Tuning a minibinder against a Streptomyces endonuclease/exonuclease/phosphatase family protein

The starting design is a helical minibinder of 79 residues that sits against loops and strands of its target, an endonuclease/exonuclease/phosphatase family protein from Streptomyces. All structures here are modeled, so read every effect on binding as a prediction rather than a measurement.

Target sequence: MRRRAGKLPKGPAAPLHRRWPVLTVCALLLGLSQPLHATRAWAPDAAPGHLRIATWNMCGVLQWNCESTGTRTEKIRALKRLAGSDRTDVVMLQEVCAGDLTDARNELGEDWHSTFLPYAVQDAEGRRTAVRCAEARRGTAGLALLALSPLTEVSAVSTRQPAVGLHRGIVCATAAALAVRVCNAHLSLPNGDRAHADREFRDDQLKSLVGAADERTVFGGDLNSAPPRSADRDSWIWPYAAYRTYRECDQRSPASRAGRATHSTGHKVDYLFTALPRTGCSVRGTGASDHSALIIQVGAPA

Starting binder sequence: DDLLDFINEKSLKKAEKEIKKTGSKKNLENAFFVFLEQFGDIIMDKEIRKALIEYLVKNLGFDEKVVKEQYKEYLSTFR

Modelled complex:
Amino acid sequence: MRRRAGKLPKGPAAPLHRRWPVLTVCALLLGLSQPLHATRAWAPDAAPGHLRIATWNMCGVLQWNCESTGTRTEKIRALKRLAGSDRTDVVMLQEVCAGDLTDARNELGEDWHSTFLPYAVQDAEGRRTAVRCAEARRGTAGLALLALSPLTEVSAVSTRQPAVGLHRGIVCATAAALAVRVCNAHLSLPNGDRAHADREFRDDQLKSLVGAADERTVFGGDLNSAPPRSADRDSWIWPYAAYRTYRECDQRSPASRAGRATHSTGHKVDYLFTALPRTGCSVRGTGASDHSALIIQVGAPA
Amino acid sequence: DDLLDFINEKSLKKAEKEIKKTGSKKNLENAFFVFLEQFGDIIMDKEIRKALIEYLVKNLGFDEKVVKEQYKEYLSTFR
């Protein structure tokens, strides 16, 4: 049973919804002399206070052992809730079907933007084939960014990938209206480089991910990796900077390498790192994946 | 699907030769490693998985329930 650390930090929502009984229309018919401008006592155009950025592996590729995690409709509804109802400014997606992404974006409205990086499967002859989702309307599978901002400076970060098998990736973009850069990664499986002594692609991929970041970046995704505890045999794959120059969403102290489970098996495999001031971290079950969503709240850059 | 083209008689015979080099209890774990090395992590795909399980059972005599349980455990967390 997956643990939901469903304690939502009470984000400092911009309080246009402040507990003021917003029956203002009805009250105004009575000619109340209270100046309406006084109800906006917070500073106009104050820094946005916070941005919310999520990562979610939505288990959309049903043939990848995802058949029991929810229907297409349930997954799209969960994505719309995560992005819209939960007021998340950027959603990083893994195992998303392109058709589902398009439908979710259209239903969220024209202020939402997306970019998509498809998976590929490479065979021994070097031929590359798309990963198709089970239903034709769902299209191909990949990574995505879904944002309440135009996305600019879109790039696929070059990474070491297996000669044979699934090519995943890293996609970065600038959320121009939010003044933040985001990088979404989906890394190779553990022990995936069986032909080499270190047995890993993930160490090189983590170096590429961290190397793509700067002080205004939020980066992470489904890293297919446990946190870097000192006794863990895989701790060596983690770049020094990940937990030291940056802080992980659920990293409660500089020395901590703990974090809440993000997968139904009780493991943490989903991550968000940044140098921006962290003001909250949530792990939320979606009802439509074996992964929880991980949501970081960050303050405006200094 | 085009992914099933990865699984053909020649490639399966090649994998079988490598699997047979080890002892009985290690054969199934070794079979997963041989499949991963030869076919990559597409072995998590349902149709590829089905074809490989059928080959292990019919041609190498593995117990179907044991193979399915090991595949399920392998796919339990990581994709």
């Amino acid at each position: 049973m997956r643990r939901r650390a469903g304690k939502l930090p009470k984000g400092p929502a911009a309080p246009l919804h402040r507990r003021w009984p917003v029956l203002t229309v009805c009250a105004l018919l009575l000619g109340l002399s209270q100046p309406l401008h006084a109800t906006r006592a917070w500073a106009p155009d104050a820094a946005p206070g916070h941005l919310r950025i999520a990562t979610w592996n939505m288990c959309g590729v049903l043939q990848w052992n995802c058949e029991s995690t929810g229907t297409r409709t349930e997954k799209i509804r969960a994505l719309k809730r995560l992005a819209g109802s939960d007021r998340t400014d950027v959603v990083m997606l893994q195992e998303v079907c392109a058709g589902d992404l398009t439908d979710a974006r259209n239903e969220l409205g024209e202020d939402w933007h997306s970019t998509f990086l498809p998976y590929a499967v490479q065979d021994a002859e070097g031929r590359r084939t798309a990963v198709r989702c089970a239903e034709a309307r769902r299209g191909t599978a990949g990574l995505a960014l879904l944002a309440l901002s135009p996305l600019t400076e879109v790039s696929a970060v070059s990474t070491r990938q297996p000669a044979v098998g699934l090519h995943r990736g890293i996609v970065c973009a600038t959320a121009a209206a939010l003044a933040v850069r985001v990088c979404n990664a989906h890394l190779s499986l553990p022990n995936g480089d069986r032909a080499h002594a270190d047995r890993e692609f993930r160490d090189d991929q983590l170096k590429s991910l961290v190397g793509a970041a700067d002080e205004r970046t939020v980066f992470g995704g489904d890293l297919n990796s446990a946190p870097p505890r000192s006794a863990d045999r895989d701790s060596w794959i983690w770049p020094y900077a990940a937990y030291r120059t940056y802080r992980e969403c659920d990293q409660r102290s500089p020395a901590s390498r703990a974090g809440r489970a993000t997968h139904s098996t009780g493991h943490k495999v989903d991550y968000l790192f940044t140098a921006l001031p962290r003001t909250g971290c949530s792990v939320r079950g979606t009802g439509a994946s074996d992964h929880s969503a991980l949501i970081i709240q960050v303050g405006a850059p200094a | 699907d085009d992914l099933l083209d990865f699984i053909n008689e020649k490639s399966l015979k090649k994998a079988e030769k490598e699997i047979k080099k080890t002892g009985s209890k290690k054969n199934l774990e070794n079979a997963f490693f041989v499949f991963l090395e030869q076919f990559g992590d597409i072995i998590m795909d349902k149709e590829i998985r089905k074809a490989l399980i059928e080959y292990l059972v019919k041609n190498l005599g593995f117990d179907e329930k044991v193979v399915k349980e090991q595949y399920k455990e392998y796919l339990s967390t990581f994709r």

In the binder's first helix, L3 and F6 rest on target V121, while F33 in the third helix meets target R194. A middle stretch of the binder, D41 to K46, lies against target Q63, W64, E67, V121, L166, R168 and L189. At the binder's tail, T77 and F78 contact target loops, and R79 reaches the acidic target residues E95 and D290.

1. What happens if the binder's tail gains a hydroxyl group through F78Y? The variant ranks about level with the starting design, which remains the running best. Both phenylalanine and tyrosine lie against target P190, N224 and V269, and the hydroxyl finds no hydrogen bond to the target. Binder T77 loses its contact with target H263 at no apparent cost. The shared aromatic ring probably does the work at position 78.

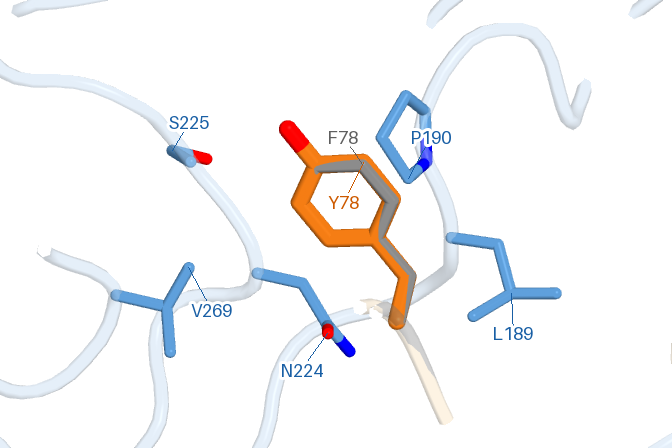
Binder F78Y beside target P190, N224 and V269, with the old side chain in gray, the new one in orange and target residues in blue. In every panel, a dashed line is a polar contact in that particular model; the text follows the consensus of the predictions, so the two can differ.

2. How does the design respond to D45E, which lengthens an acidic side chain in the binder's middle loop? Predicted affinity rises, and this variant becomes the running best. Aspartate only leans on target Q63, whereas glutamate lies against both Q63 and W64 and hydrogen bonds to each. The extra methylene plausibly carries the negatively charged group far enough to meet these partners.

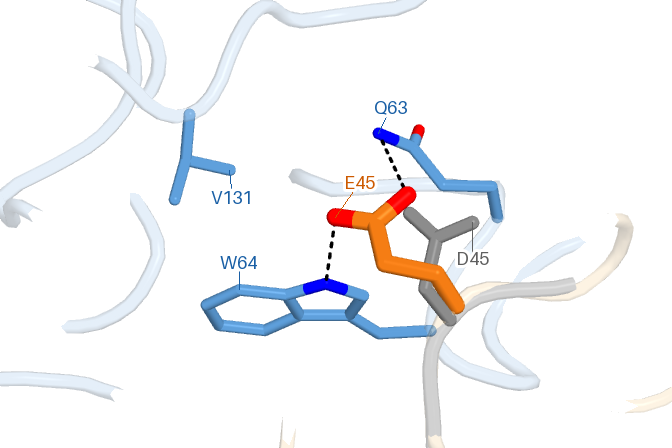
Binder D45E with target Q63, W64 and V131.

3. What does F78Y do now that D45E is in place? Predicted affinity hardly moves, and the mutation is not kept. Either ring again sits on target P190, N224 and V269, so the altered middle loop appears to create no new use for a hydroxyl in the tail.

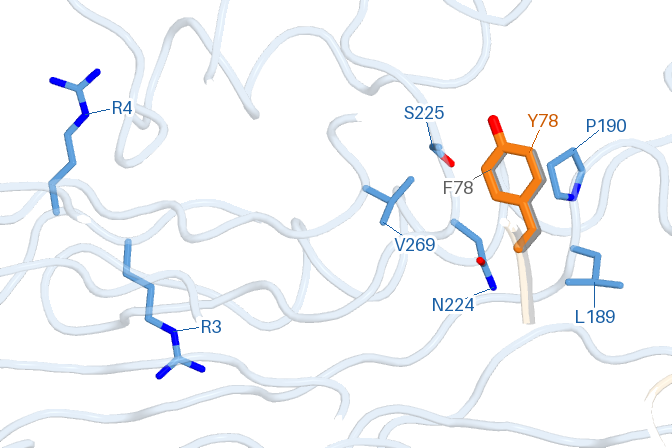
Binder F78Y with target residues including L189, P190, N224 and V269.

4. What follows from D41L, which trades a charge in the middle loop for a hydrophobic side chain? This variant is predicted to bind far worse, and D41 stays. The aspartate forms a salt bridge with target R168, hydrogen bonds to the backbone of target L166, and nestles against L166 and L189. With leucine, the binder cannot be placed reliably, so there are no new contacts to interpret. The neighboring target leucines make the site look greasy, but its charged and backbone groups likely need a polar partner.

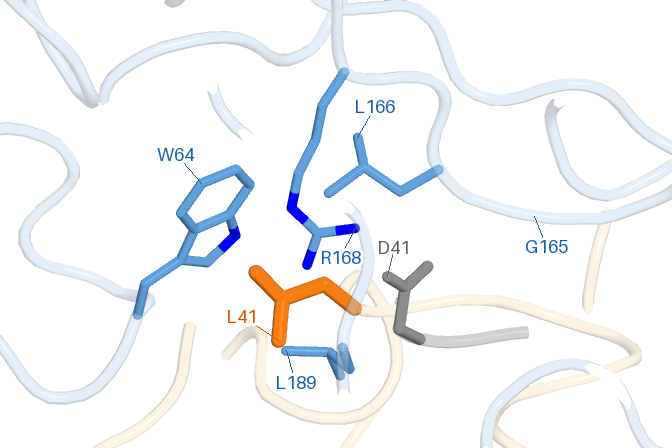
Binder D41L among target W64, G165, L166, R168 and L189.

5. And if leucine goes one position earlier in the loop, as G40L? The design ranks far lower, leaving the running best unchanged. Glycine only grazes target V164 and G165. Leucine brushes target W64, L166, R168 and L189, and the binder moves on the target. Binder D41 picks up target V121, but L3 and F6 both lose it, and F6 also leaves target D123. A side chain here seems to push the first helix off its seat.

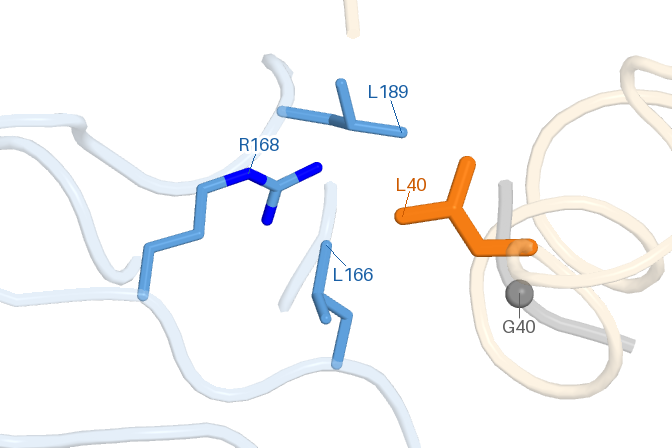
Binder G40L near target L166, R168 and L189, with the old binder overlaid on the new pose.

6. How does D2P, a proline at the start of the binder's first helix, fare? It ranks higher, making D2P/D45E the running best. Aspartate has only glancing contact with target T129, and proline merely skims T129 and R132, so the contacts do not explain the gain. Proline often suits the beginning of a helix, where its missing backbone NH costs little and its ring restricts motion. It may steady this end of the binder.

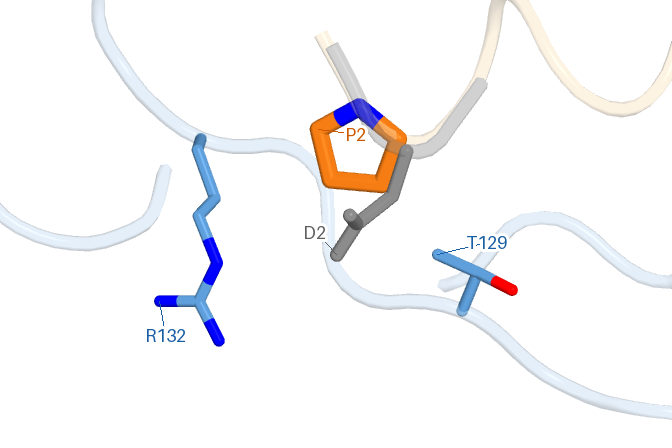
Binder D2P with target T129 and R132.

7. What comes of placing a broad aromatic ring in the middle loop with G40W? Predicted affinity falls steeply, and glycine is retained. Tryptophan presses on target G165, L166 and L189, making fuller contact than glycine, but the binder shifts. Binder E29 gains a salt bridge with target R233, and F33 gains target P190 and N191. Meanwhile binder L3 comes away from target V121 and T129, and F6 from target D123. The added contacts apparently cannot make up for disturbing the original fit.

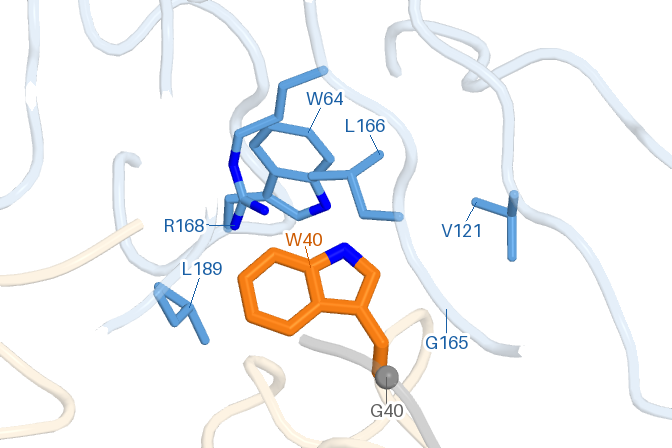
Binder G40W near target G165, L166 and L189, with the old binder superimposed on the new pose.

8. Does it matter if S76G removes a side chain from the binder's fifth helix? The variant is predicted to bind about as well as the running best, and it is not carried forward. Serine and glycine alike lie at the fringe of target H263 and T265, which suggests that the serine hydroxyl contributes little to the interface.

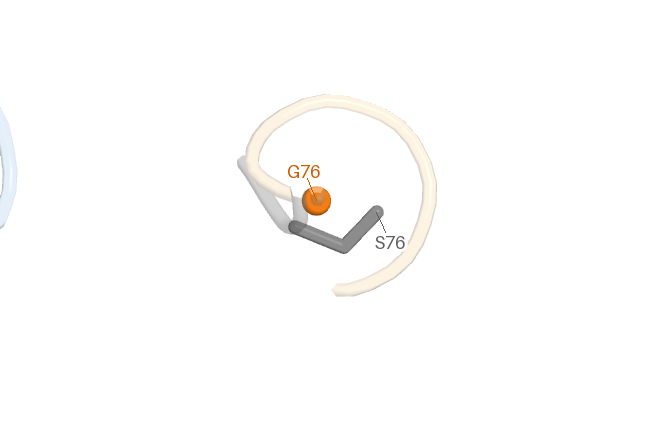
Binder S76G, with no target residue near enough to be drawn.

9. What about a small, polar residue in the middle loop, G40S? It ranks far lower, so G40 remains. Serine makes only faint contact with target P162 and L166, yet the binder again changes position. Binder F33, L36 and D41 gain target N191, L189 and G165, respectively, while L3 loses target V121 and T129 and F6 loses target D123. Since serine, leucine and tryptophan all disturb the first helix's contacts, this position probably has no room for a side chain, or needs a backbone shape that glycine adopts most easily.

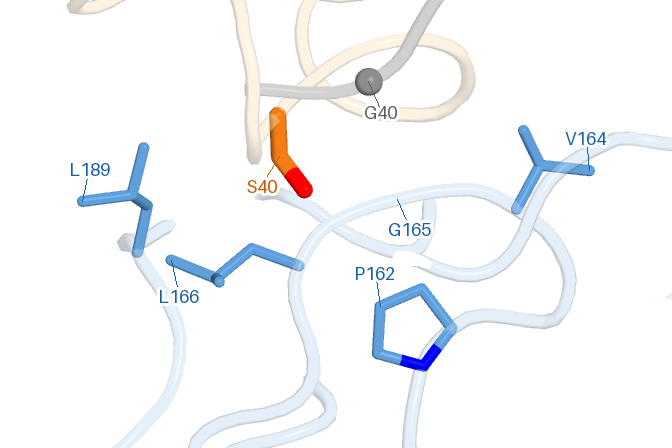
Binder G40S among target P162, V164, G165, L166 and L189.

10. What is the effect of T77A in the binder's tail? Predicted affinity falls, and the running best keeps threonine. T77 fits against target H263 and H267, hydrogen bonds to T265 and makes a backbone hydrogen bond to H263. Alanine holds no consistent contact with the target. Binder F6 gains target Q122 and F78 gains target H267, while Y74 loses target L189. Threonine's hydroxyl and branched shape likely help pin the tail in place.

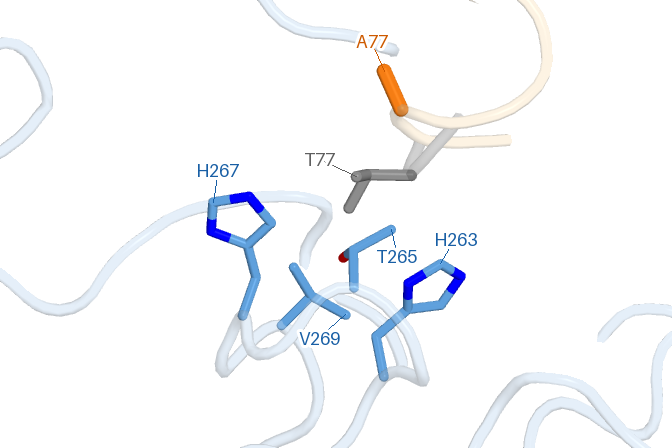
Binder T77A with target H263, T265, H267 and V269.

11. How does a larger hydrophobic residue in the first helix, L3F, compare? The ranking is essentially unchanged, and L3 stays. Phenylalanine keeps leucine's contacts with target V121 and T129 and extends to V131. This patch seems to accept either side chain, and touching more of it brings no clear predicted benefit.

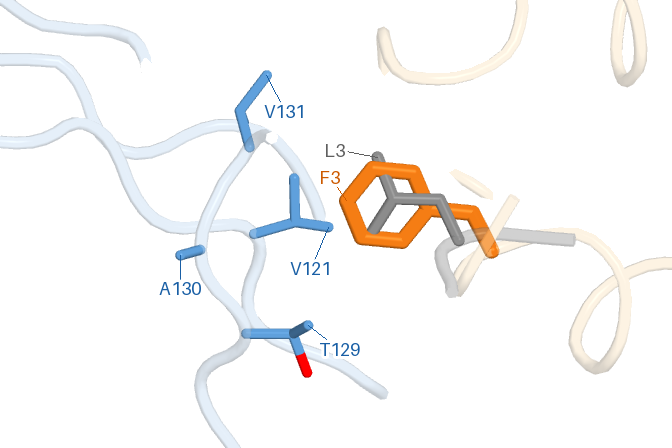
Binder L3F beside target V121, T129, A130 and V131.

12. What happens when D41E lengthens this middle-loop side chain while keeping its charge? The variant is predicted to bind worse and is set aside. Glutamate preserves the salt bridge with target R168 and the contact with L189, but it leaves target L166 and hydrogen bonds to the backbone of L189 instead. Taken with the larger drop for leucine, this suggests that both charge and length matter, with the shorter aspartate able to engage R168 and L166 together.

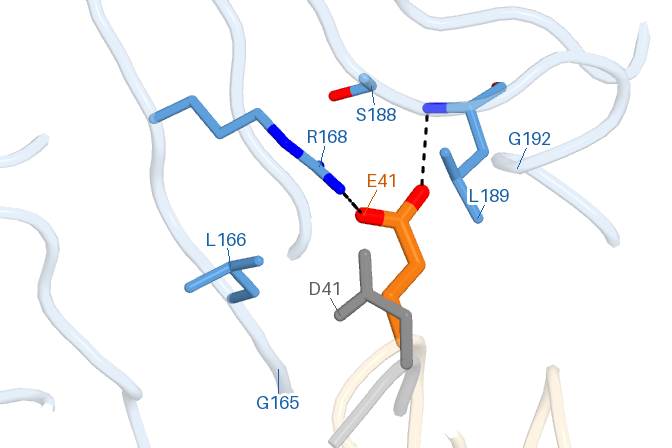
Binder D41E with target residues including L166, R168 and L189.

13. Where does F78Y land when added to D2P/D45E? It ranks alongside the running best, which keeps phenylalanine. The contacts with target P190, N224 and V269 are the same before and after. In each background tested, the site appears indifferent to the hydroxyl.

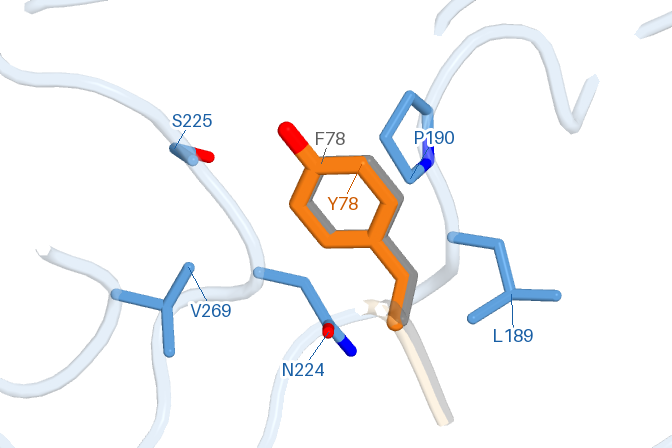
Binder F78Y next to target L189, P190, N224, S225 and V269.

14. What does E45Q do by replacing a middle-loop acid with a neutral amide of similar size? Predicted affinity falls sharply, so E45 is retained. Glutamine, like glutamate in the running best, lies against target Q63 and W64 and hydrogen bonds to W64. Elsewhere, binder L75 loses target N65, but the contacts hardly account for so large a drop. Because both aspartate and glutamine rank below glutamate, a reasonable inference is that the position needs negative charge and reach together.

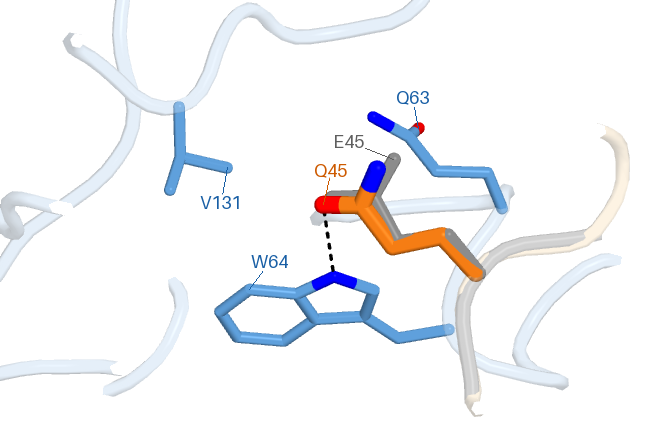
Binder E45Q with target Q63, W64 and V131.

The best design overall is D2P/D45E. It ranks far higher than the starting design, and its interface is predicted with confidence.

Final binder sequence: DPLLDFINEKSLKKAEKEIKKTGSKKNLENAFFVFLEQFGDIIMEKEIRKALIEYLVKNLGFDEKVVKEQYKEYLSTFR

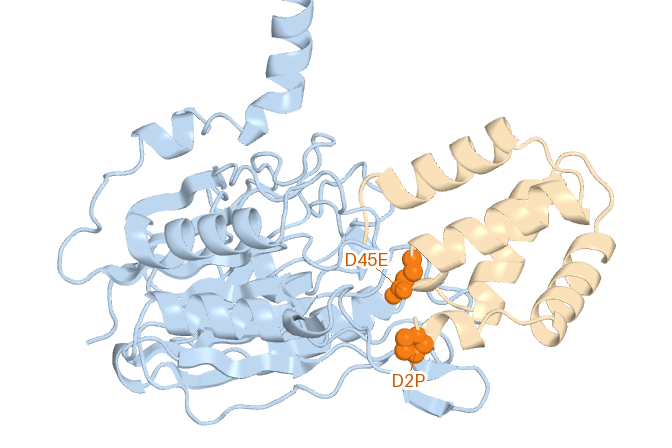
The whole final complex, with the target in pale blue, the binder in pale orange and the changed side chains, P2 and E45, as orange spheres.

What, then, does this target want from a binder? In the middle loop, the predictions favor glycine at 40, a short acid at 41 facing target L166 and R168, and a longer acid at 45 facing target Q63 and W64. In the tail, they favor threonine at 77 against target H263, T265 and H267, and accept phenylalanine or tyrosine at 78. In the first helix, they favor proline at 2 and accept leucine or phenylalanine at 3, over target V121.

Other binder residues share in the modeled interface, though no variant tests them. R79 forms salt bridges with target E95 and D290 amid a network of hydrogen bonds, K46 pairs with target E67, and F6, F33, I42, M44, Y74 and L75 supply hydrophobic or aromatic packing.

The predictions argue against adding a side chain at 40, removing the charge at 41 or 45, lengthening 41, or trimming 77 to alanine. They favor well-placed polar groups and an undisturbed pose over bulk added simply to touch more of the target.